The starting design is an antibody Fv directed at a bacterial Cro/CI family transcriptional regulator. Every structure and outcome described here is a computed prediction, and none comes from an experiment.

Target sequence: MEPLLRAVSLAGGQTALARRIGKTQSHVAQWLRRGRVGPTACIPIETALGGQVTRYELRPDVFGKPPPSSPPWPSEALR

Starting design: VH: QVQLQQPGTELVNPGASLKMSCKTSGYNFTNSLIHWVKQTPGQGLEWIGAIFPYDDLTSYSQKFKGKATLTTDTSSSTAYMQLSSLTSEDSAVYYCARQDMDDKIYWGQGTSVTVSS VL: QIVLTQSPSSLAVSVGEKVTLSCKSSQSLSSKKYGDDDLAWYQQKSGRSPKLLLHWVDDRASGVPDRFTGSGSGTDFTLTISSVKAEDLAVYYCQQQEGLRLTFGGGTKLEIK

Backbone model:
């Protein structure tokens, strides 16, 4: 689960991520072993990391595609 | 203790609408997923849909689109399901259920709905 | 859409007997994008709501006795009760989740002789 591994790295480890979302290191380790985070953990993880790992990355099967970003190619579009 | 409180019984007329409640306590309401499930006598369990109170994201079974509407009231920590255009086929027990971060699902006691002619 | 088929539909056993209940999925659960199988088992006693027994195939919920064990992968899953007690009279359901959608098996009714 690449987005979950990135979330663990950004938080500073499994224990650090777990503390930010009110879980134990064992819960995070269980998600890593299963290769899957539960649907209800996605928003807490996203919030704890300031949006650096999103619910859309963690569970696209639940949340679908992210909202569209800002306008494309600013130099071409602005001219 | 986590609790999901549902009214025990509802008796309604055909053609009416019914809005039933699922009052929750003992956990953070906005961080939970609430499922609704129908059970008829002699039949199994049928998933109706689910709602995230955090952003009101909903998903419905195709069978229940247009029949069921899921909403929440965060100030009272209550989830609601409205069933429209009731017929005798809607007579069933309806459960709300909370899914936690470990995918575990905990059920309310159910509301027994009887649609009388 | 995934279909779960449970067998047998009912059975009657004596206290102390070993019971094995089957749940078969129409599609492999282990080929899902997110890794391991996510099958759960529930016990429902007459007049009561379903109670979680196992999730993630073999992980017992809090307070569930160790006589309840789960196994399986892919399309074939089992719930085993190693020594049935009178209080185990219930209907047992398997359940999987695809996205937010829950799918339930038709249930197995366990009766005690």
């Amino acid at each position: 689960m690449e987005p979950l591994l990135r979330a663990v790295s950004l938080a500073g480890g499994q224990t650090a991520l777990a503390r930010r979302i009110g879980k134990t290191q064992s819960h995070v380790a269980q998600w890593l072993r299963r290769g899957r985070v539960g649907p209800t953990a996605c928003i807490p993880i996203e919030t704890a990391l300031g949006g650096q790992v999103t619910r859309y990355e963690l569970r696209p099967d639940v949340f679908g595609k992210p909202p569209p970003s800002s306008p494309p190619w600013p130099s071409e579009a602005l001219r | 203790q986590v609790q999901l409180q549902q009214p025990g019984t509802e008796l309604v007329n055909p053609g009416a609408s019914l809005k039933m409640s699922c009052k929750t306590s003992g956990y953070n309401f906005t961080n939970s997923l609430i499922h609704w499930v129908k059970q008829t006598p002699g039949q199994g369990l049928e998933w109706i849909g689910a709602i995230f109170p955090y952003d009101d994201l909903t998903s419905y079974s195709q069978k229940f689109k247009g029949k069921a509407t899921l909403t929440t009231d965060t100030s009272s920590s209550t989830a609601y399901m409205q069933l429209s255009s009731l017929t005798s086929e809607d007579s069933a027990v309806y459960y709300c259920a909370r899914q936690d971060m470990d995918d575990k699902i905990y059920w309310g006691q159910g509301t027994s709905v009887t649609v009388s002619s | 859409q995934i279909v779960l088929t449970q067998s047998p539909s009912s059975l009657a056993v004596s206290v102390g007997e070993k019971v094995t209940l089957s749940c078969k999925s129409s599609q492999s659960l282990s080929s899902k994008k997110y890794g391991d199988d996510d099958l759960a088992w529930y016990q429902q006693k007459s007049g009561r709501s379903p109670k979680l027994l196992l999730h993630w195939v073999d992980d017992r919920a809090s307070g569930v006795p160790d006589r309840f064990t789960g196994s399986g992968s892919g399309t074939d899953f089992t719930l085993t009760i190693s020594s049935v007690k009178a209080e185990d009279l219930a209907v047992y359901y398997c359940q999987q989740q695809e996205g937010l959608r829950l799918t339930f098996g038709g249930g197995t009714k366990l009766e005690i002789k």

Residues marked HC or LC belong to the antibody's heavy or light chain, numbered sequentially along each, and unmarked residues belong to the target.

In CDR-H2, HC Phe52 rests against Pro39, Thr40 and Phe63, HC Tyr54 against Ile43, and HC Leu57 against Phe63, while HC Asp55 forms a salt bridge with Arg55. In CDR-H3, HC Asp100 and HC Met101 make backbone hydrogen bonds to Thr40, and HC Asp102 hydrogen-bonds to His27. LC Asp36, LC Trp56 and LC Asp58 gather around Arg34, with LC Tyr34 touching Met1 and LC Leu100 touching Val62.

The first mutant, HC D103W in CDR-H3, is far less likely to bind than the starting design, by the model. HC Asp103 only grazes Gly38 and Pro39, yet with tryptophan there the antibody cannot be placed reliably. The added bulk or the lost charge could be responsible.

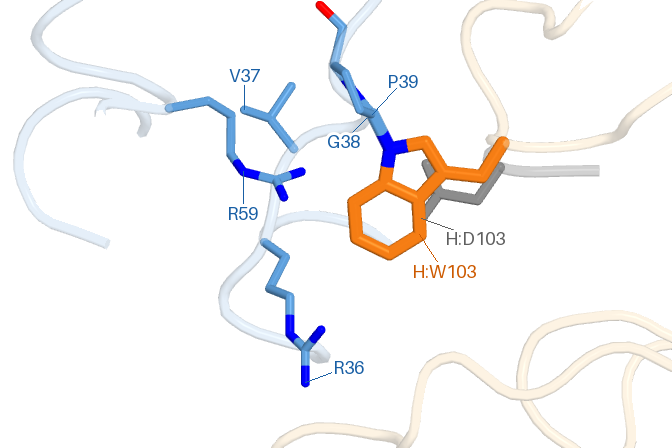
HC D103W near Arg36, Gly38, Pro39 and Arg59, with the old side chain in gray, the new one in orange and target residues in blue. The close-ups each come from a single predicted structure, whose polar contacts are dashed; the text follows the consensus of the predictions, so the two can differ.

HC D100T together with LC D36Y comes out behind in the prediction. HC Asp100 had a backbone hydrogen bond to Thr40, and LC Asp36 in CDR-L1 had a salt bridge with Arg34, which tyrosine cannot form. The mutant's position on the target is uncertain, and the two mutations cannot be judged separately.

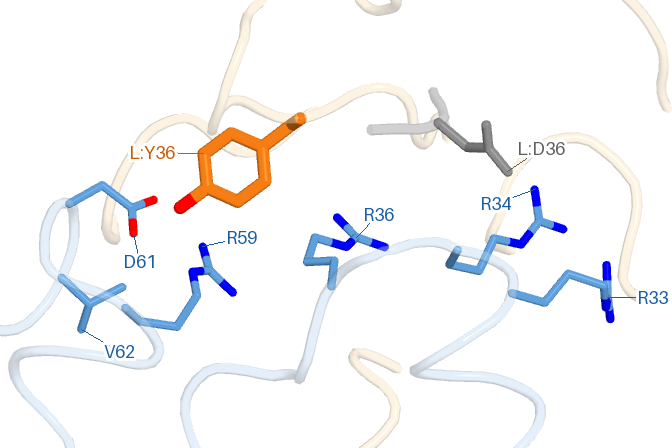
LC D36Y near Arg33, Arg34 and Arg36, with the mutant laid onto the earlier design's pose.

With HC D103T, the modelled interface deteriorates sharply. The aspartate's light touch on Gly38 and Pro39 gives way to no dependable binding mode. Threonine is close to aspartate in size, so bulk alone is an unlikely explanation for the losses here.

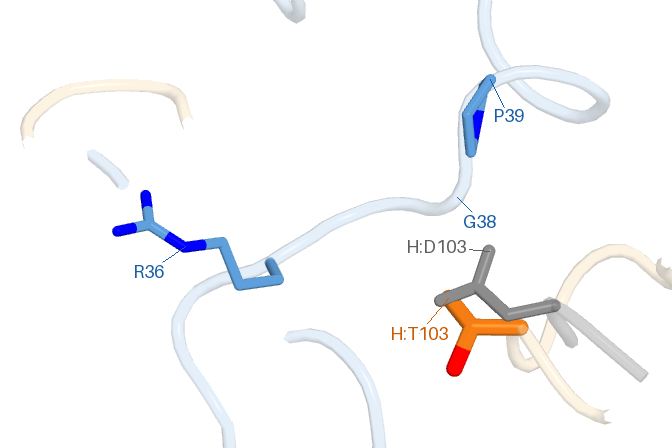
HC D103T beside Arg36, Gly38 and Pro39.

HC D103E comes out about level in the prediction. Glutamate keeps the charge and reaches further, lying against Gly38 and Pro39 and hydrogen-bonding to the Gly38 backbone. The closer contact brings no clear gain, and the mutation is not kept.

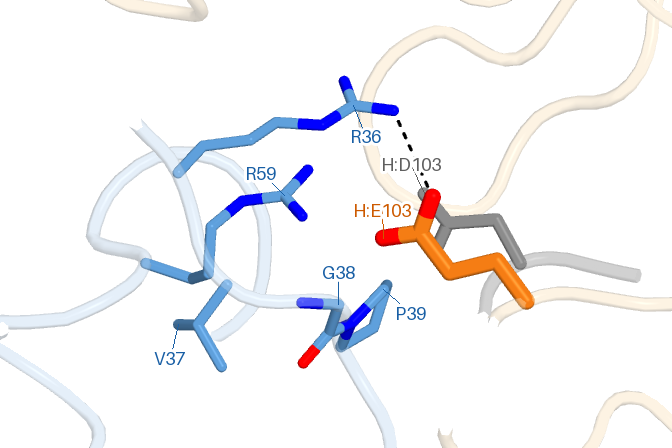
HC D103E with target residues Arg36 to Pro39 and Arg59.

HC D103G is less likely to bind, by the model. Removing the side chain that brushed Gly38 and Pro39 leaves the complex poorly defined. Glycine may loosen the loop, but it also shares the loss of negative charge with tryptophan and threonine. The starting design remains the best design so far.

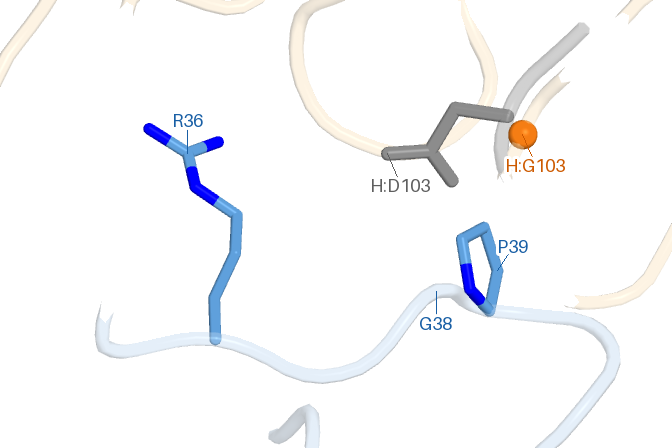
HC D103G next to Arg36, Gly38 and Pro39.

With HC D55A in CDR-H2, the modelled interface improves greatly. The salt bridge to Arg55 goes, and the alanine nestles against Phe63. Elsewhere, HC Asn31 gains a hydrogen bond to the Thr40 backbone, HC Leu57 reaches Val62, and LC Asp38 meets Arg36. A carboxylate is costly to strip of water, so a methyl group probably suits this hydrophobic patch better and lets the antibody settle differently. This becomes the best design so far, and the following mutants carry HC Ala55.

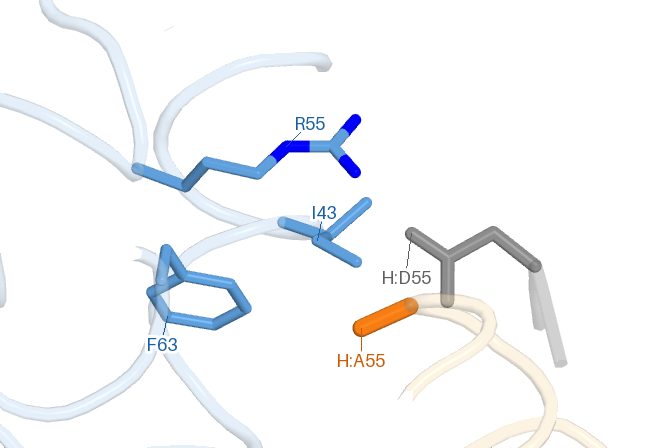
HC D55A among Ile43, Arg55 and Phe63.

The pair HC L33S and HC F52M comes out behind in the prediction. HC Leu33 in CDR-H1 lay against Pro39, whereas serine hydrogen-bonds to Thr40. Methionine keeps the phenylalanine's contact with Phe63 but lets go of Pro39 and Thr40. New contacts form from HC Gln99 to Thr40 and LC Leu100 to Pro39, while the HC Asn31 hydrogen bond and the contacts of HC Ala55 with Phe63 and LC Tyr34 with Arg36 disappear. Poorer packing around Pro39 may be the cost, though neither mutation is isolated.

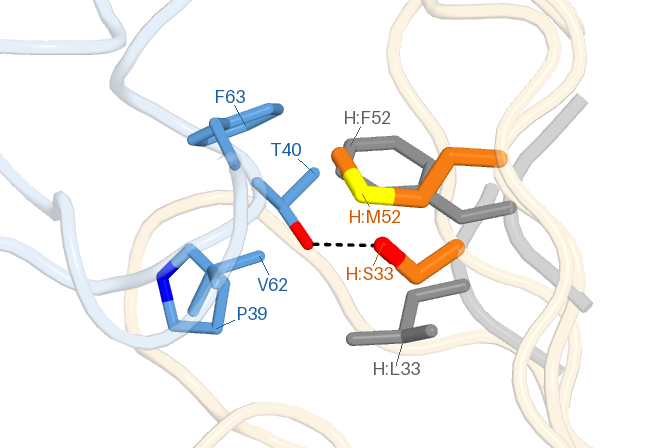
HC F52M and HC L33S with Pro39, Thr40, Val62 and Phe63.

HC D103Y is much less likely to bind, by the model. The aspartate only skimmed Gly38, Pro39 and Arg59, while tyrosine spreads along Arg36 to Pro39 and hydrogen-bonds to the Val37 backbone. LC Asp59 gains a salt bridge with Arg34, and LC Asp38 loses its packing against Arg36. The extra contact apparently cannot replace a negative charge near the arginines.

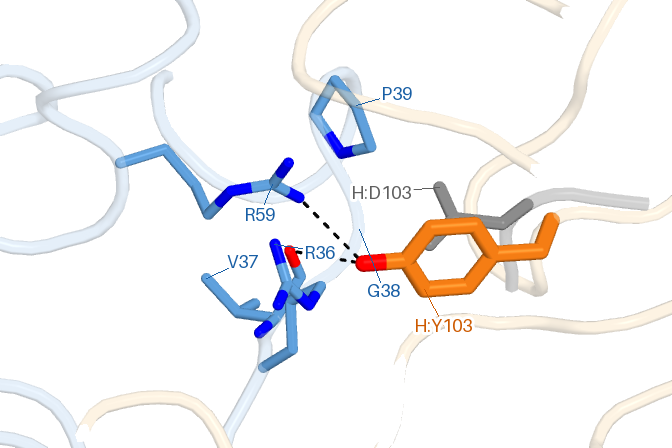
HC D103Y alongside target residues Arg36 to Pro39 and Arg59.

LC Y34D in CDR-L1 leaves the modelled interface about as good as before and is not kept. The tyrosine leaned on Arg36, whereas aspartate hardly reaches Met1, and LC Trp56 loses touch with Gln30. The ring seems to contribute little.

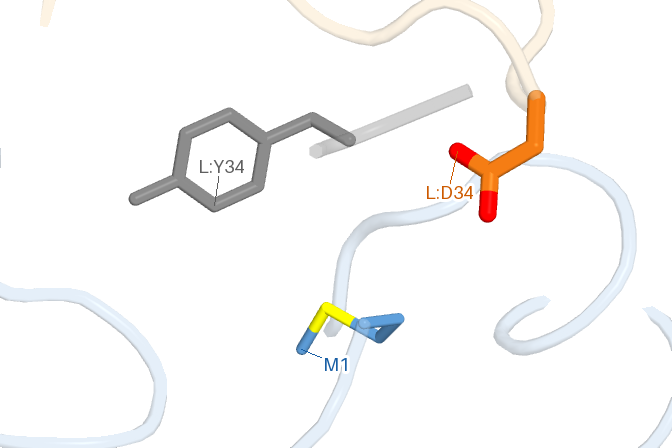
LC Y34D near Met1, with the old binder laid onto the new pose.

HC A55S comes out far behind in the prediction. Alanine sat against Phe63, and with serine the model finds no trustworthy placement. Serine adds only a hydroxyl, so this result and the original aspartate both suggest that the spot disfavors polar groups.

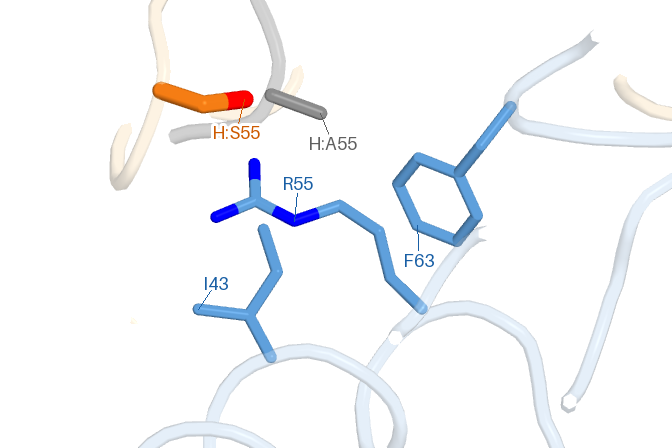
HC A55S surrounded by Ile43, Arg55 and Phe63.

The modelled interface deteriorates markedly with HC L33T. Leucine covered Pro39, and the threonine mutant does not settle convincingly on the target. A shorter, more polar side chain probably covers the proline ring poorly, which would also fit the earlier mutant with serine here.

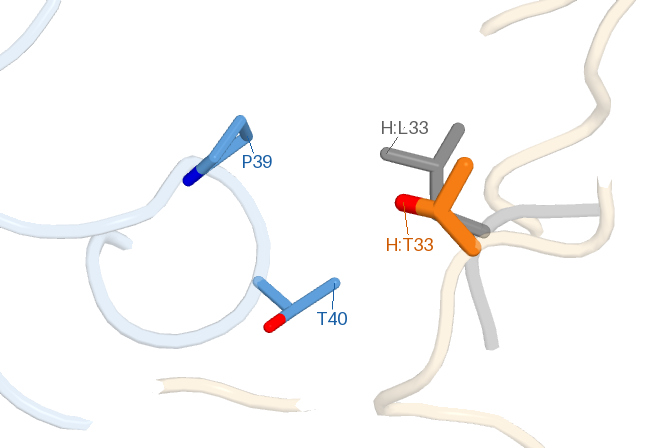
HC L33T near Pro39 and Thr40.

HC N31D in CDR-H1 is less likely to bind, by the model. Asparagine lay against Thr40 and hydrogen-bonded to its backbone, but aspartate scarcely touches it. The two are almost the same shape, so the likely difference is that the amide can donate a hydrogen bond and the carboxylate cannot.

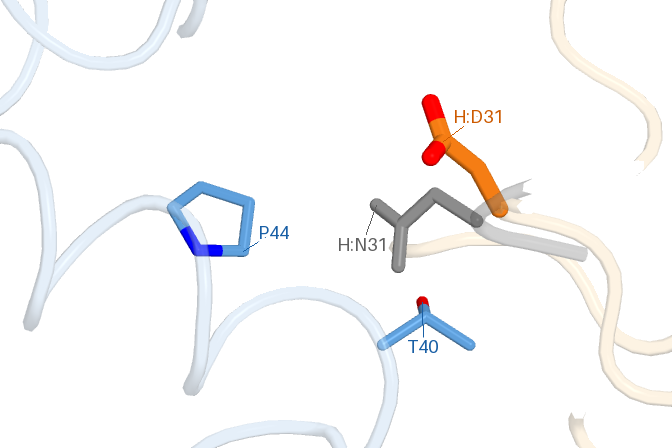
HC N31D beside Thr40 and Pro44.

HC D103E, now alongside HC Ala55, comes out ahead in the prediction. Where aspartate made only glancing contact, glutamate forms salt bridges with Arg36 and Arg59 and rests on Gly38 and Pro39. LC Trp56 leaves Gln30 and gains Arg36, and LC Asp59 pairs with Arg34. The same mutation made no difference earlier, when these salt bridges were absent, so HC D55A has probably brought the arginines within glutamate's reach. This is the new best design so far, and HC Glu103 is carried forward.

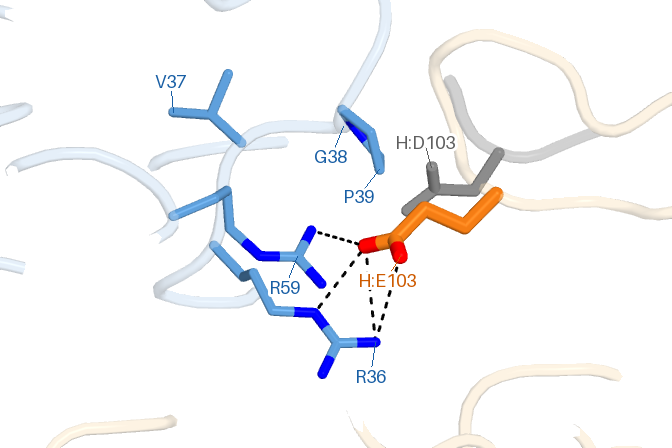
HC D103E with Arg36, Gly38, Pro39 and Arg59.

With HC Y54L and LC Y34E together, the modelled interface improves. Leucine takes over the tyrosine's contact with Ile43, and the light-chain glutamate gives up the ring's contact with Arg36 and just brushes Gly35. These contacts do not explain the gain, and neither mutation is tested alone. Both are kept in the best design so far.

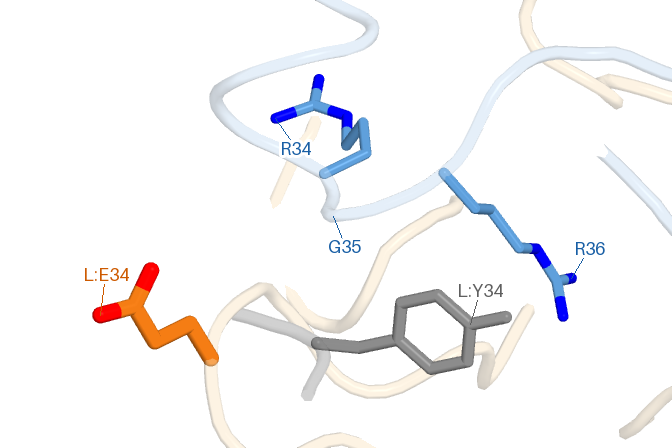
LC Y34E near Arg34, Gly35 and Arg36.

HC N31F comes out behind in the prediction. Phenylalanine touches Pro44 in place of asparagine's packing and hydrogen bond at Thr40, and LC Asp36 loses a backbone hydrogen bond with Arg34. As with aspartate here, losing the amide's hydrogen bond is a plausible cause.

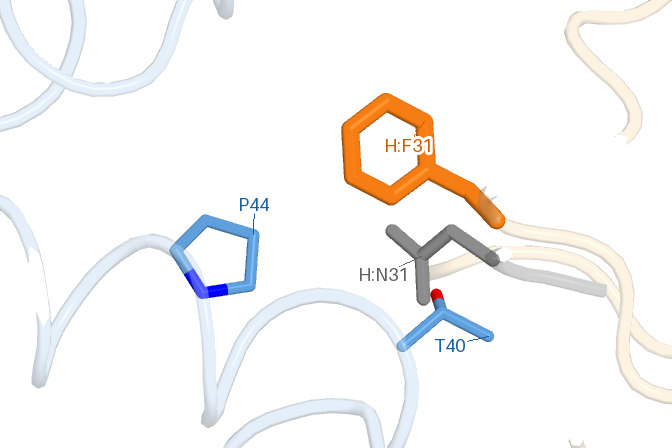
HC N31F with Thr40 and Pro44.

The best design overall carries HC Y54L, HC D55A, HC D103E and LC Y34E. By the model, it is far more likely to bind than the starting design, and its interface is predicted with confidence.

Final design: VH: QVQLQQPGTELVNPGASLKMSCKTSGYNFTNSLIHWVKQTPGQGLEWIGAIFPLADLTSYSQKFKGKATLTTDTSSSTAYMQLSSLTSEDSAVYYCARQDMDEKIYWGQGTSVTVSS VL: QIVLTQSPSSLAVSVGEKVTLSCKSSQSLSSKKEGDDDLAWYQQKSGRSPKLLLHWVDDRASGVPDRFTGSGSGTDFTLTISSVKAEDLAVYYCQQQEGLRLTFGGGTKLEIK

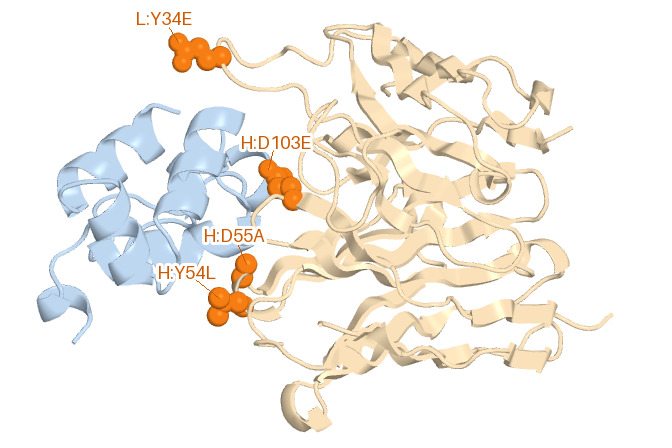
The final complex, with the target in pale blue, the antibody in pale orange and side chains that differ from the start as orange spheres.

The predictions favor nonpolar side chains over the helical patch of Pro39, Ile43, Val62 and Phe63. That means leucine at HC 33 and a small alanine at HC 55, accompanied by HC Phe52, HC Leu54, HC Leu57 and LC Leu100. At its edge, they favor asparagine at HC 31 for its hydrogen bond to the Thr40 backbone.

Facing the arginines, they favor acids. HC Glu103 spans Arg36 and Arg59, while LC Asp36, LC Asp38 and LC Asp59 pair with the cluster of Arg33, Arg34 and Arg36. LC Trp56 lies against Arg34 and Arg36, and HC Met101 against Lys23 and Trp31. LC Lys32 remains close to the like-charged Arg36, a possible repulsion that is untested.

The predictions argue against polar side chains at HC 33 or HC 55, even one that offers a salt bridge. They also argue against aspartate or phenylalanine at HC 31, and against uncharged residues at HC 103, even one that adds contact.